Designing a minibinder against UniProt Q9ZU90

The target was the protein with UniProt accession Q9ZU90.

Target sequence: MKTELEEEEEEEWRSVHEVLLIVLPYLHSLFELLSMIRVSRSLRDAIRDETALWTKLVIEPPLSSRLTDDILSEFSSKSAGKLKTLILRQCLMVTNKGLRRVVDANPLITKIIVPGCSGLTPEGIMECVESLSKNNHKLETLHINGVNGFTKQHLSALYTYLSSEGTIDLEVCPKCDEVRMIPSCSRESCNQKQRKCRGCWLCIPRCAECAVCLVGSDTESQEAACGNDDVLCLECWLVLPKCRFCNKPYCTNHSSRRHEIAITDAASRPSFECEACYYRAGTNPYEVDYQI

Starting binder sequence: TDQERINDYMQEANELQDEGNYELAVLMFFLAIFISREHNDKTMVAQIYNRLATLFSQMGNHDLAIWWYRFALDVATELGDQETIQDVRDELERIKSQHE

Predicted starting complex, target first:
Amino acid sequence: MKTELEEEEEEEWRSVHEVLLIVLPYLHSLFELLSMIRVSRSLRDAIRDETALWTKLVIEPPLSSRLTDDILSEFSSKSAGKLKTLILRQCLMVTNKGLRRVVDANPLITKIIVPGCSGLTPEGIMECVESLSKNNHKLETLHINGVNGFTKQHLSALYTYLSSEGTIDLEVCPKCDEVRMIPSCSRESCNQKQRKCRGCWLCIPRCAECAVCLVGSDTESQEAACGNDDVLCLECWLVLPKCRFCNKPYCTNHSSRRHEIAITDAASRPSFECEACYYRAGTNPYEVDYQI
Amino acid sequence: TDQERINDYMQEANELQDEGNYELAVLMFFLAIFISREHNDKTMVAQIYNRLATLFSQMGNHDLAIWWYRFALDVATELGDQETIQDVRDELERIKSQHE
């Protein structure tokens, strides 16, 4: 028979644990989990002991810049071999060896998403996928855009290891015949039998924000502040914040490049200066000489 | 309504933070984040990031406070909210000066 003190202690712990269980499925990244671990020993211990939390491991900036193979192994070991989804964004210090170690320890992985992990190679990816295929296990998702050097032979071999509904984010571009990411286009006209917009980013001009094609609609193409000839569809251009000086927006992925401008009038909308406008005024040493 | 739920979670989190119950305060802030993200309420998301940064600063965890302030700054910049941008920058500078 429990005492009222034991019931009170159980109720308090259950309240924190019950709320934690509601929170966990919605956490965006490992950084949010690690932040909670730093709150208290009690919360750290509850998170550490809940192995279901670790079936999905998401590592992205800013934490990704500090992730080594050994740290990756430490975090993945918390899943106790039950990891199903591995997402590593821009983890430059992770190598083929580190990825292989995680895959070997976690035979249930069905999703590998590793964009911008430049320490990985096609051969390293192939070895990981081959290791997972043992015991009739089939990978469902492989996102490897940003790993250089994939060939048609690699792509063909990778598909032999995937489930029948499995996806790879690379395919042979019908325009340039290279293995590239070919974005989907949400335009209704592109969902018809006419597939004029099927091609990679180098072959088909697309909105840098939403990826809809801009073929045959040059009046909808708007210049972005992002550089490298990035363009936007009119719809995205209209809703994105604009540089005060050149009236060009950044896409969401490049929004960190904004230089904020102080508000001098309470009625004024907040605004920013893009890098090109910012550095044009101050970074050309010979431009200043002519103006003096 | 979901807006009333967000407001209730935020009020409870602030009270818990004042009482030093950081465990439940953090969890209440994350419950508010879930609803705010579902409704694409970026203004509320920036406020909650700012509150989390303040919580970690109060705990003396300045490195996490700096990162949560940076997340708040990113959202405020996307919104063009110069007052929030300046407030967050002032807090970041205060933390840096105290840490030295």
């Amino acid at each position: 028979m429990k005492t009222e003190l034991e019931e009170e202690e159980e109720e308090e712990w259950r309240s924190v644990h019950e709320v934690l269980l509601i929170v966990l499925p919605y956490l965006h990244s490992l950084f949010e989990l690690l932040s909670m671990i730093r709150v208290s020993r009690s919360l750290r211990d509850a998170i550490r002991d809940e192995t279901a939390l670790w079936t999905k491991l998401v590592i992205e900036p800013p934490l990704s810049s500090r992730l080594t193979d050994d740290i990756l192994s430490e975090f993945s070991s918390k899943s106790a071999g039950k990891l199903k989804t591995l997402i590593l964004r821009q983890c430059l210090m992770v190598t083929n060896k580190g990825l292989r170690r995680v895959v070997d320890a976690n035979p249930l992985i069905t999703k590998i998403i590793v964009p911008g992990c430049s320490g990985l190679t096609p051969e390293g990816i192939m070895e990981c996928v081959e290791s997972l295929s043992k015991n009739n296990h089939k990978l469902e998702t492989l996102h490897i855009n940003g790993v250089n050097g994939f060939t048609k032979q690699h792509l063909s071999a990778l598909y032999t290891y995937l489930s029948s509904e499995g996806t790879i984010d690379l395919e042979v571009c019908p325009k340039c015949d290279e293995v590239r990411m070919i974005p989907s286009c949400s335009r209704e006209s592109c969902n018809q039998k006419q597939r004029k917009c099927r091609g990679c980013w180098l072959c088909i001009p697309r909105c840098a924000e939403c990826a809809v094609c801009l073929v045959g609609s040059d009046t909808e193409s708007q210049e972005a502040a992002c550089g490298n000839d990035d363009v936007l569809c009119l719809e995205c251009w209209l809703v994105l914040p604009k540089c005060r000086f050149c009236n060009k927006p950044y896409c969401t992925n490049h929004s960190s490049r904004r230089h904020e401008i102080a508000i001098t009038d309470a009625a004024s909308r907040p605004s920013f200066e893009c890098e090109a406008c910012y550095y044009r005024a101050g970074t050309n040493p010979y431009e200043v000489d002519y103006q003096i | 309504t979901d807006q009333e739920r967000i407001n209730d979670y935020m009020q409870e989190a602030n009270e818990l933070q004042d009482e030093g119950n950081y465990e439940l305060a953090v969890l209440m802030f994350f419950l508010a984040i879930f609803i705010s993200r579902e409704h694409n309420d970026k203004t509320m998301v920036a406020q909650i990031y700012n509150r989390l940064a303040t919580l970690f600063s109060q705990m003396g965890n300045h490195d996490l406070a700096i990162w949560w302030y940076r997340f708040a700054l990113d959202v405020a910049t996307e919104l063009g909210d110069q007052e929030t941008i300046q407030d967050v920058r002032d807090e970041l500078e205060r933390i840096k000066s105290q840490h030295e």

All structures and effects on binding described here were computed, not measured.

The first candidate combined F30M and D63E in the binder and ranked about the same as the start. In helix 2, F30 had lain against target V23, L27, E32 and M36, whereas the slimmer methionine reached only E32 and M36. In helix 4, D63 had formed a salt bridge with target R38, but the glutamate found no lasting partner. A few other contacts also disappeared, so the interface did not explain the unchanged ranking. The starting design remained the running best.

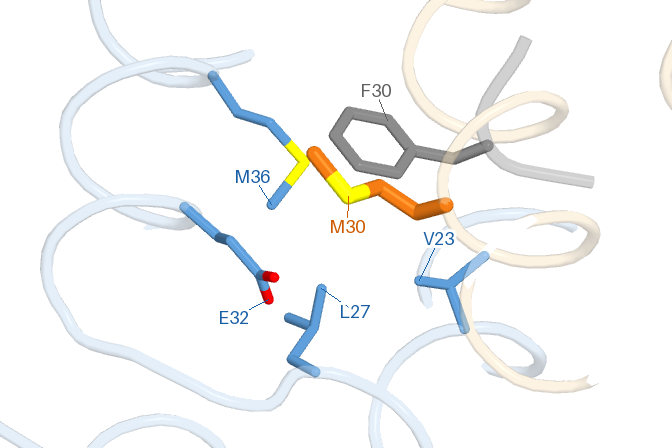
Binder mutation F30M is shown with the old side chain in gray, the new one in orange, and target V23, L27, E32 and M36 in blue. Only one of the repeated predictions is pictured each time, with dashes for its possible hydrogen bonds; a bond that most other predictions lack is treated as absent in the text.

The next candidate paired I33M with D63E, and computed binding went up slightly. Binder I33 had made no stable contact, while the methionine just grazed target E32. This time E63 formed a salt bridge with target R66, replacing the aspartate's bridge to R38, and binder N61 lost its hydrogen bond to R38. Glutamate carries the same charge as aspartate on a longer arm, which may have let it reach a different arginine. Neither mutation was tested alone, and both were carried into the new running best.

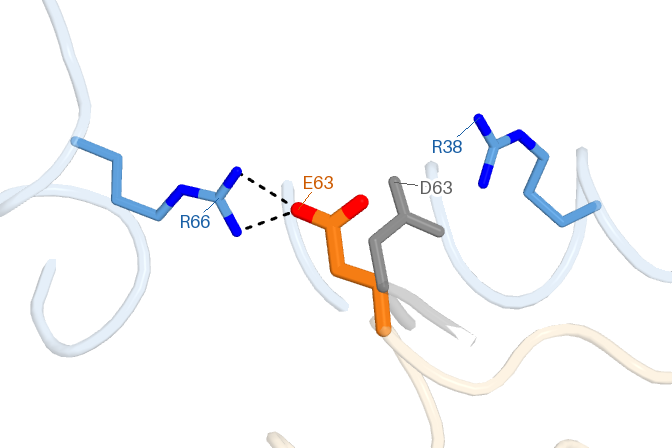
Binder mutation D63E is shown with target R38 and R66.

Together, M33I and R70L were predicted to impair binding slightly. Restoring isoleucine removed the glancing contact with target E32, and binder position 70 had no regular partner as either arginine or leucine. Elsewhere, binder W67 and Q82 gained contacts, while T77 and R89 lost theirs with target E260. These mixed shifts offered no clear cause, and the pair was dropped.

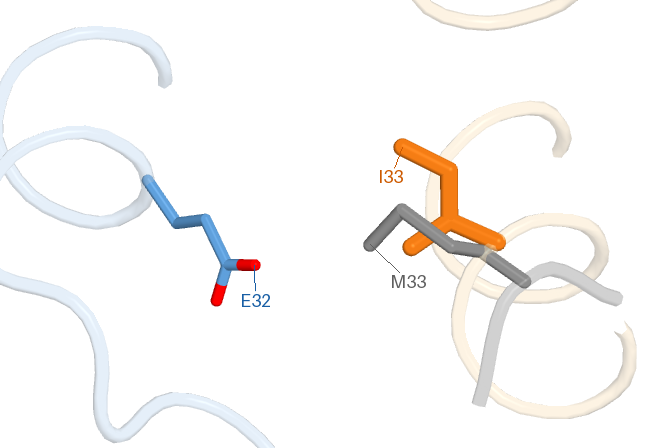
Binder mutation M33I is shown beside target E32.

A candidate carrying L27Y, E63K and L73H ranked far worse than the running best. Binder L27 had nestled among target V16, V19, L20 and V23, E63 had paired with target R66, and L73 had only brushed target E260. The mutated binder could not be placed reliably on the target, so its contacts were unknown. A bulky tyrosine with a polar tip may have fitted the aliphatic patch poorly, and lysine may have been repelled by R66, but the blame could not be divided. None of the mutations was kept.

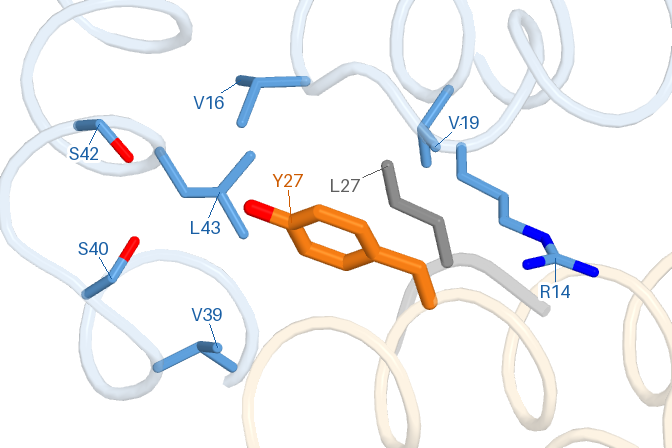
Binder mutation L27Y is shown with target R14, V16, V19, V39, S40, S42 and L43.

The combination of M33I, V45I, I48L and L55I was slightly favored by the calculation. Binder position 33 again gave up its faint touch on target E32, so that contact was evidently dispensable. The other mutations, all in helix 3, had no persistent contact with the target before or after. Such exchanges among aliphatic residues might adjust the binder's own packing, but the interface did not account for the gain. This candidate became the running best.

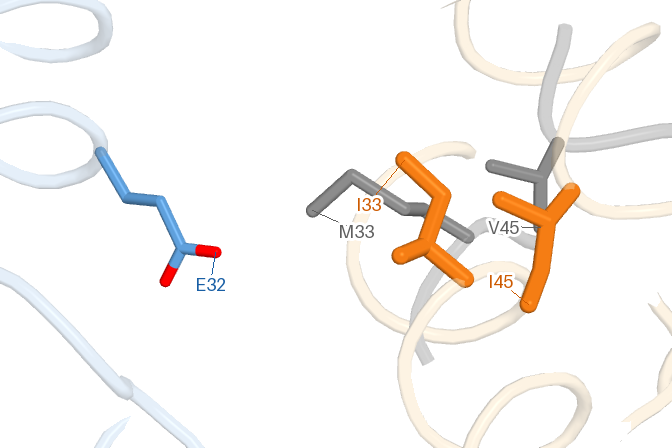
Binder mutations M33I and V45I are shown with target E32.

With L48I and L64F, computed binding hardly moved. Binder position 48 stayed out of the interface. In helix 4, L64 had rested against target F31, S35 and R38, and the larger phenylalanine kept these neighbors and also reached L34. Binder helix 2 gained some hydrophobic contacts, while T77 lost its hydrogen bond to target E260 and Q82 left target P270. There appeared to be room for a ring at position 64, but the pair brought no net benefit and was not retained.

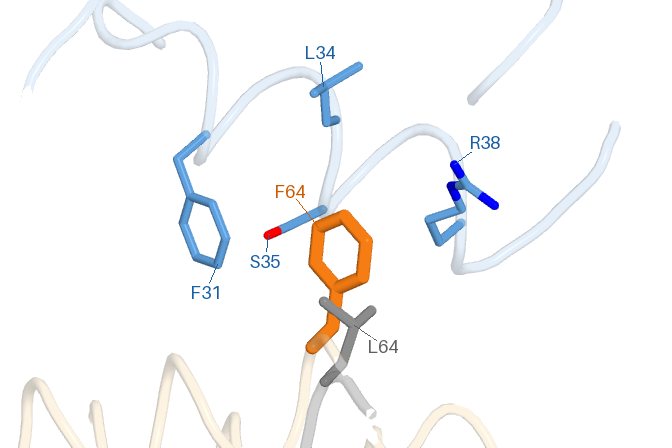
Binder mutation L64F is shown with target F31, L34, S35 and R38.

The predicted effect of W67I was negative. The tryptophan in binder helix 4 had spanned target F31 and P62, whereas isoleucine touched only F31. Aromatic faces pack well against proline rings, and the short, branched replacement probably could not cover both residues. Contacts also shifted in both directions elsewhere, and the running best kept W67.

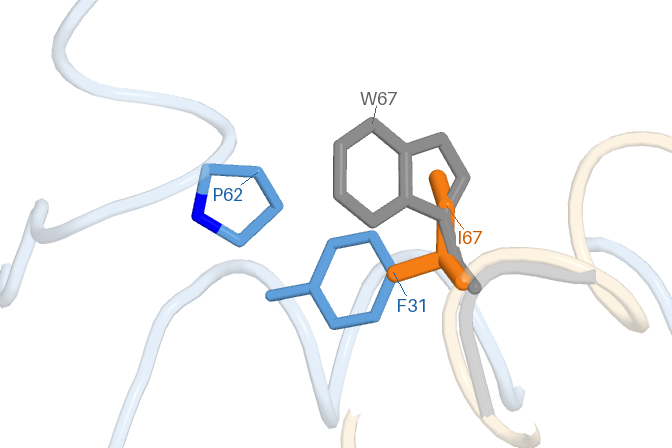
Binder mutation W67I is shown with target F31 and P62.

T77A left the ranking essentially unchanged. The threonine, also in binder helix 4, had leaned on target R258 and hydrogen-bonded to target E260, and alanine did neither. Either these interactions contributed little, or new contacts from binder helix 2 to target S15, V16 and V39 compensated for them. A hydrogen bond in a model is not necessarily one the design depends on. The mutation was not carried forward.

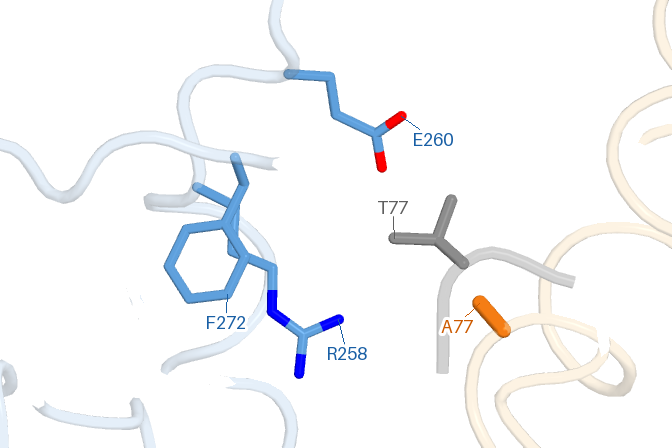
Binder mutation T77A is shown with target R258, E260 and F272.

N61E and L64F, made together, were predicted to improve binding. In the binder loop before helix 4, N61 had only skimmed target R38, but the glutamate lay along that arginine and formed a salt bridge with it. F64 again added target L34 to its contacts with F31, S35 and R38, while binder T77 lost its hydrogen bond to target E260. Because L64F had brought no gain alongside L48I, the new charge pair was a plausible source of the improvement, although it may have needed the neighboring ring. Both mutations entered the running best.

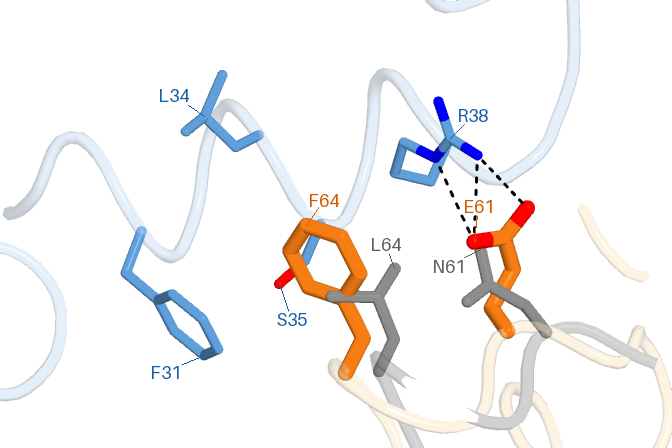
Binder mutations L64F and N61E are shown with target F31, L34, S35 and R38.

The calculation neither favored nor disfavored N40G. This binder loop position had no consistent target partner as asparagine or as glycine. Changes arose at a distance, including binder E23 approaching the like charge of target E12 and binder R89 losing a salt bridge to target E260, with a few new contacts elsewhere. The running best stayed as it was.

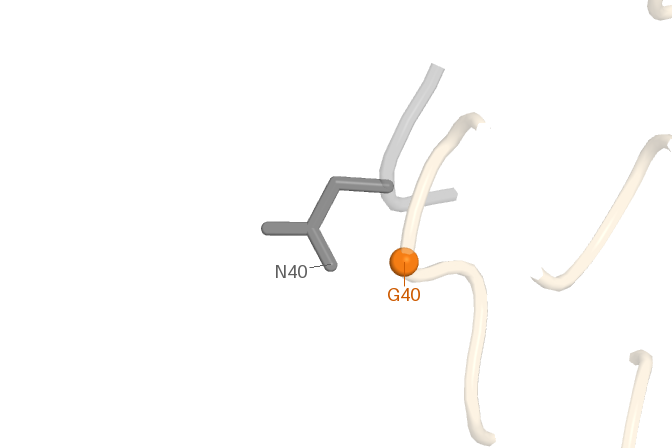
Binder mutation N40G is shown with no target residue near enough to draw.

K96E ranked about level with the running best. It reversed a charge in binder helix 5, but neither side chain engaged the target, which probably explained why so large a chemical change mattered so little. The lysine was retained.

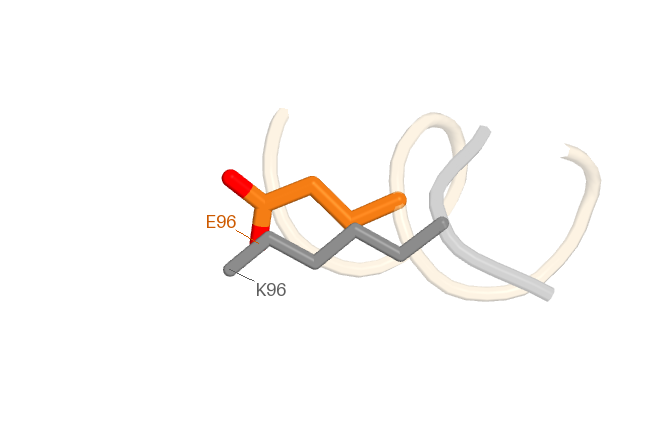
Binder mutation K96E is shown without target residues, as none lies close by.

For W67Y with F71L, the predicted effect was roughly neutral. Both new side chains in binder helix 4 preserved the packing against target F31 and P62, and the tyrosine also met target R66 and hydrogen-bonded to it. Among the changes farther away, binder R89 lost its salt bridge to target E260. Set beside W67I, the result suggested that position 67 benefited from an aromatic ring without strictly needing tryptophan, though tyrosine was never tried alone. Neither mutation was adopted.

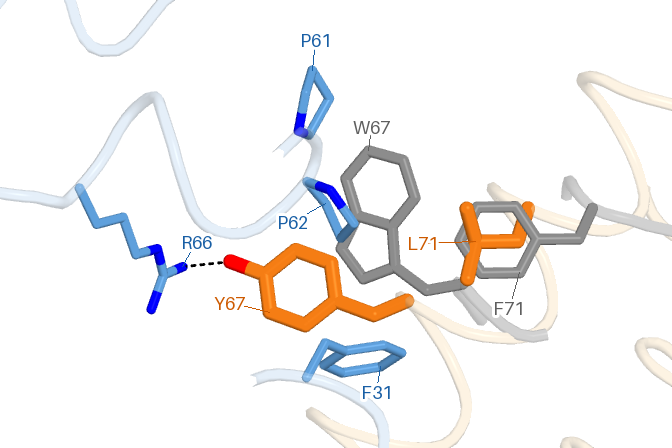
Binder mutations W67Y and F71L are shown with target F31, P61, P62 and R66.

With L27F, computed binding went down. The binder's leucine had fitted against target V16, V19, L20 and V23. Phenylalanine kept only V19 of these and met target M36 and L43 instead, while nearby binder L31 lost touch with target V23. New contacts between the N-terminal regions of the two chains did not rescue the ranking. Since phenylalanine is also hydrophobic, size or shape was the likely problem, a reading consistent with the earlier candidate containing L27Y. Leucine stayed.

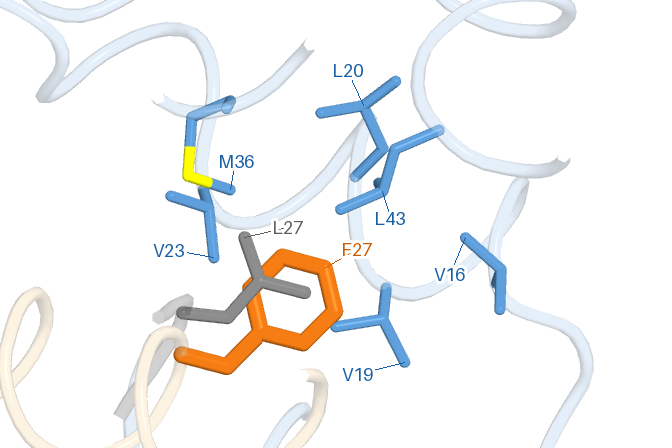
Binder mutation L27F is shown with target V16, V19, L20, V23, M36 and L43.

I85F ranked slightly better. In binder helix 5, both the old isoleucine and the new phenylalanine sat against target P270. The flat ring may have covered the proline more fully, although the unchanged partner left the reason uncertain. The mutation was kept.

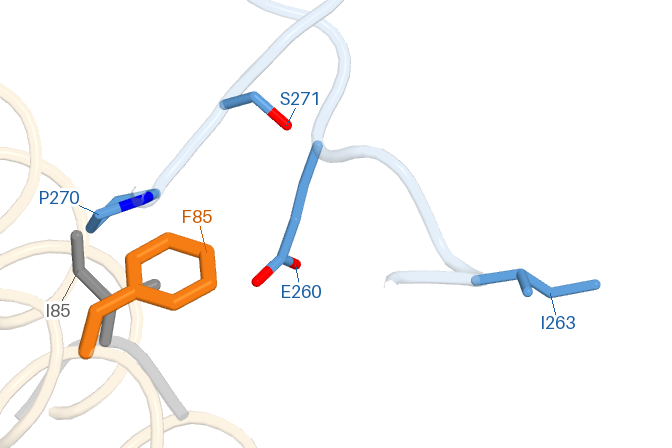
Binder mutation I85F is shown with target E260, I263, P270 and S271.

That candidate was the best overall, carrying V45I, I48L, L55I, N61E, D63E, L64F and I85F. Although most of the accepted steps were slight, it ranked far better than the start, and its interface was predicted with confidence.

Final binder sequence: TDQERINDYMQEANELQDEGNYELAVLMFFLAIFISREHNDKTMIAQLYNRLATIFSQMGEHEFAIWWYRFALDVATELGDQETFQDVRDELERIKSQHE

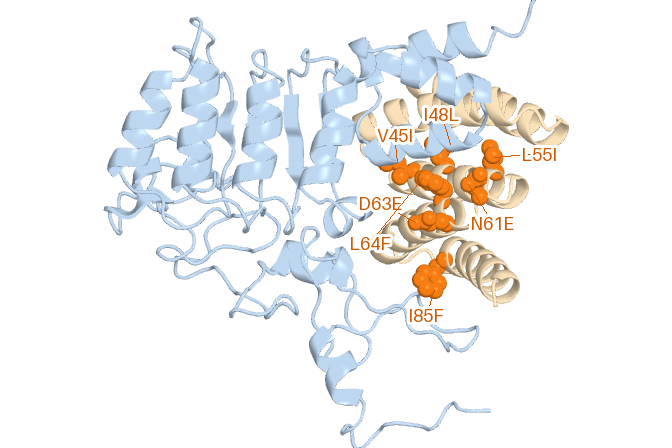
The whole final complex is shown with the target in pale blue, the binder in pale orange, and side chains that differ from the start as orange spheres.

The predictions favored a binder that laid a broad hydrophobic face on the target's N-terminal helices. At binder position 27 they preferred leucine, which in the final model lay among target V16, V19, L20, V23, M36 and L43, with binder F30 and F34 covering the adjoining surface. Around target F31 and P62 they favored an aromatic residue at binder position 67, flanked by F64, W68 and a hydrophobic residue at 71. Phenylalanine at binder position 85, against target P270, offered a small further advantage.

Around this core, the favored designs matched the target's charges, with binder E61 facing R38, E63 facing R66, and the unchanged R37 facing E32. Binder positions 40, 77 and 96 were indifferent to the substitutions tried. The predictions argued against an aromatic ring at binder position 27 and a short, branched side chain at 67, and, less certainly because it was tested only in combination, against a positive charge at 63.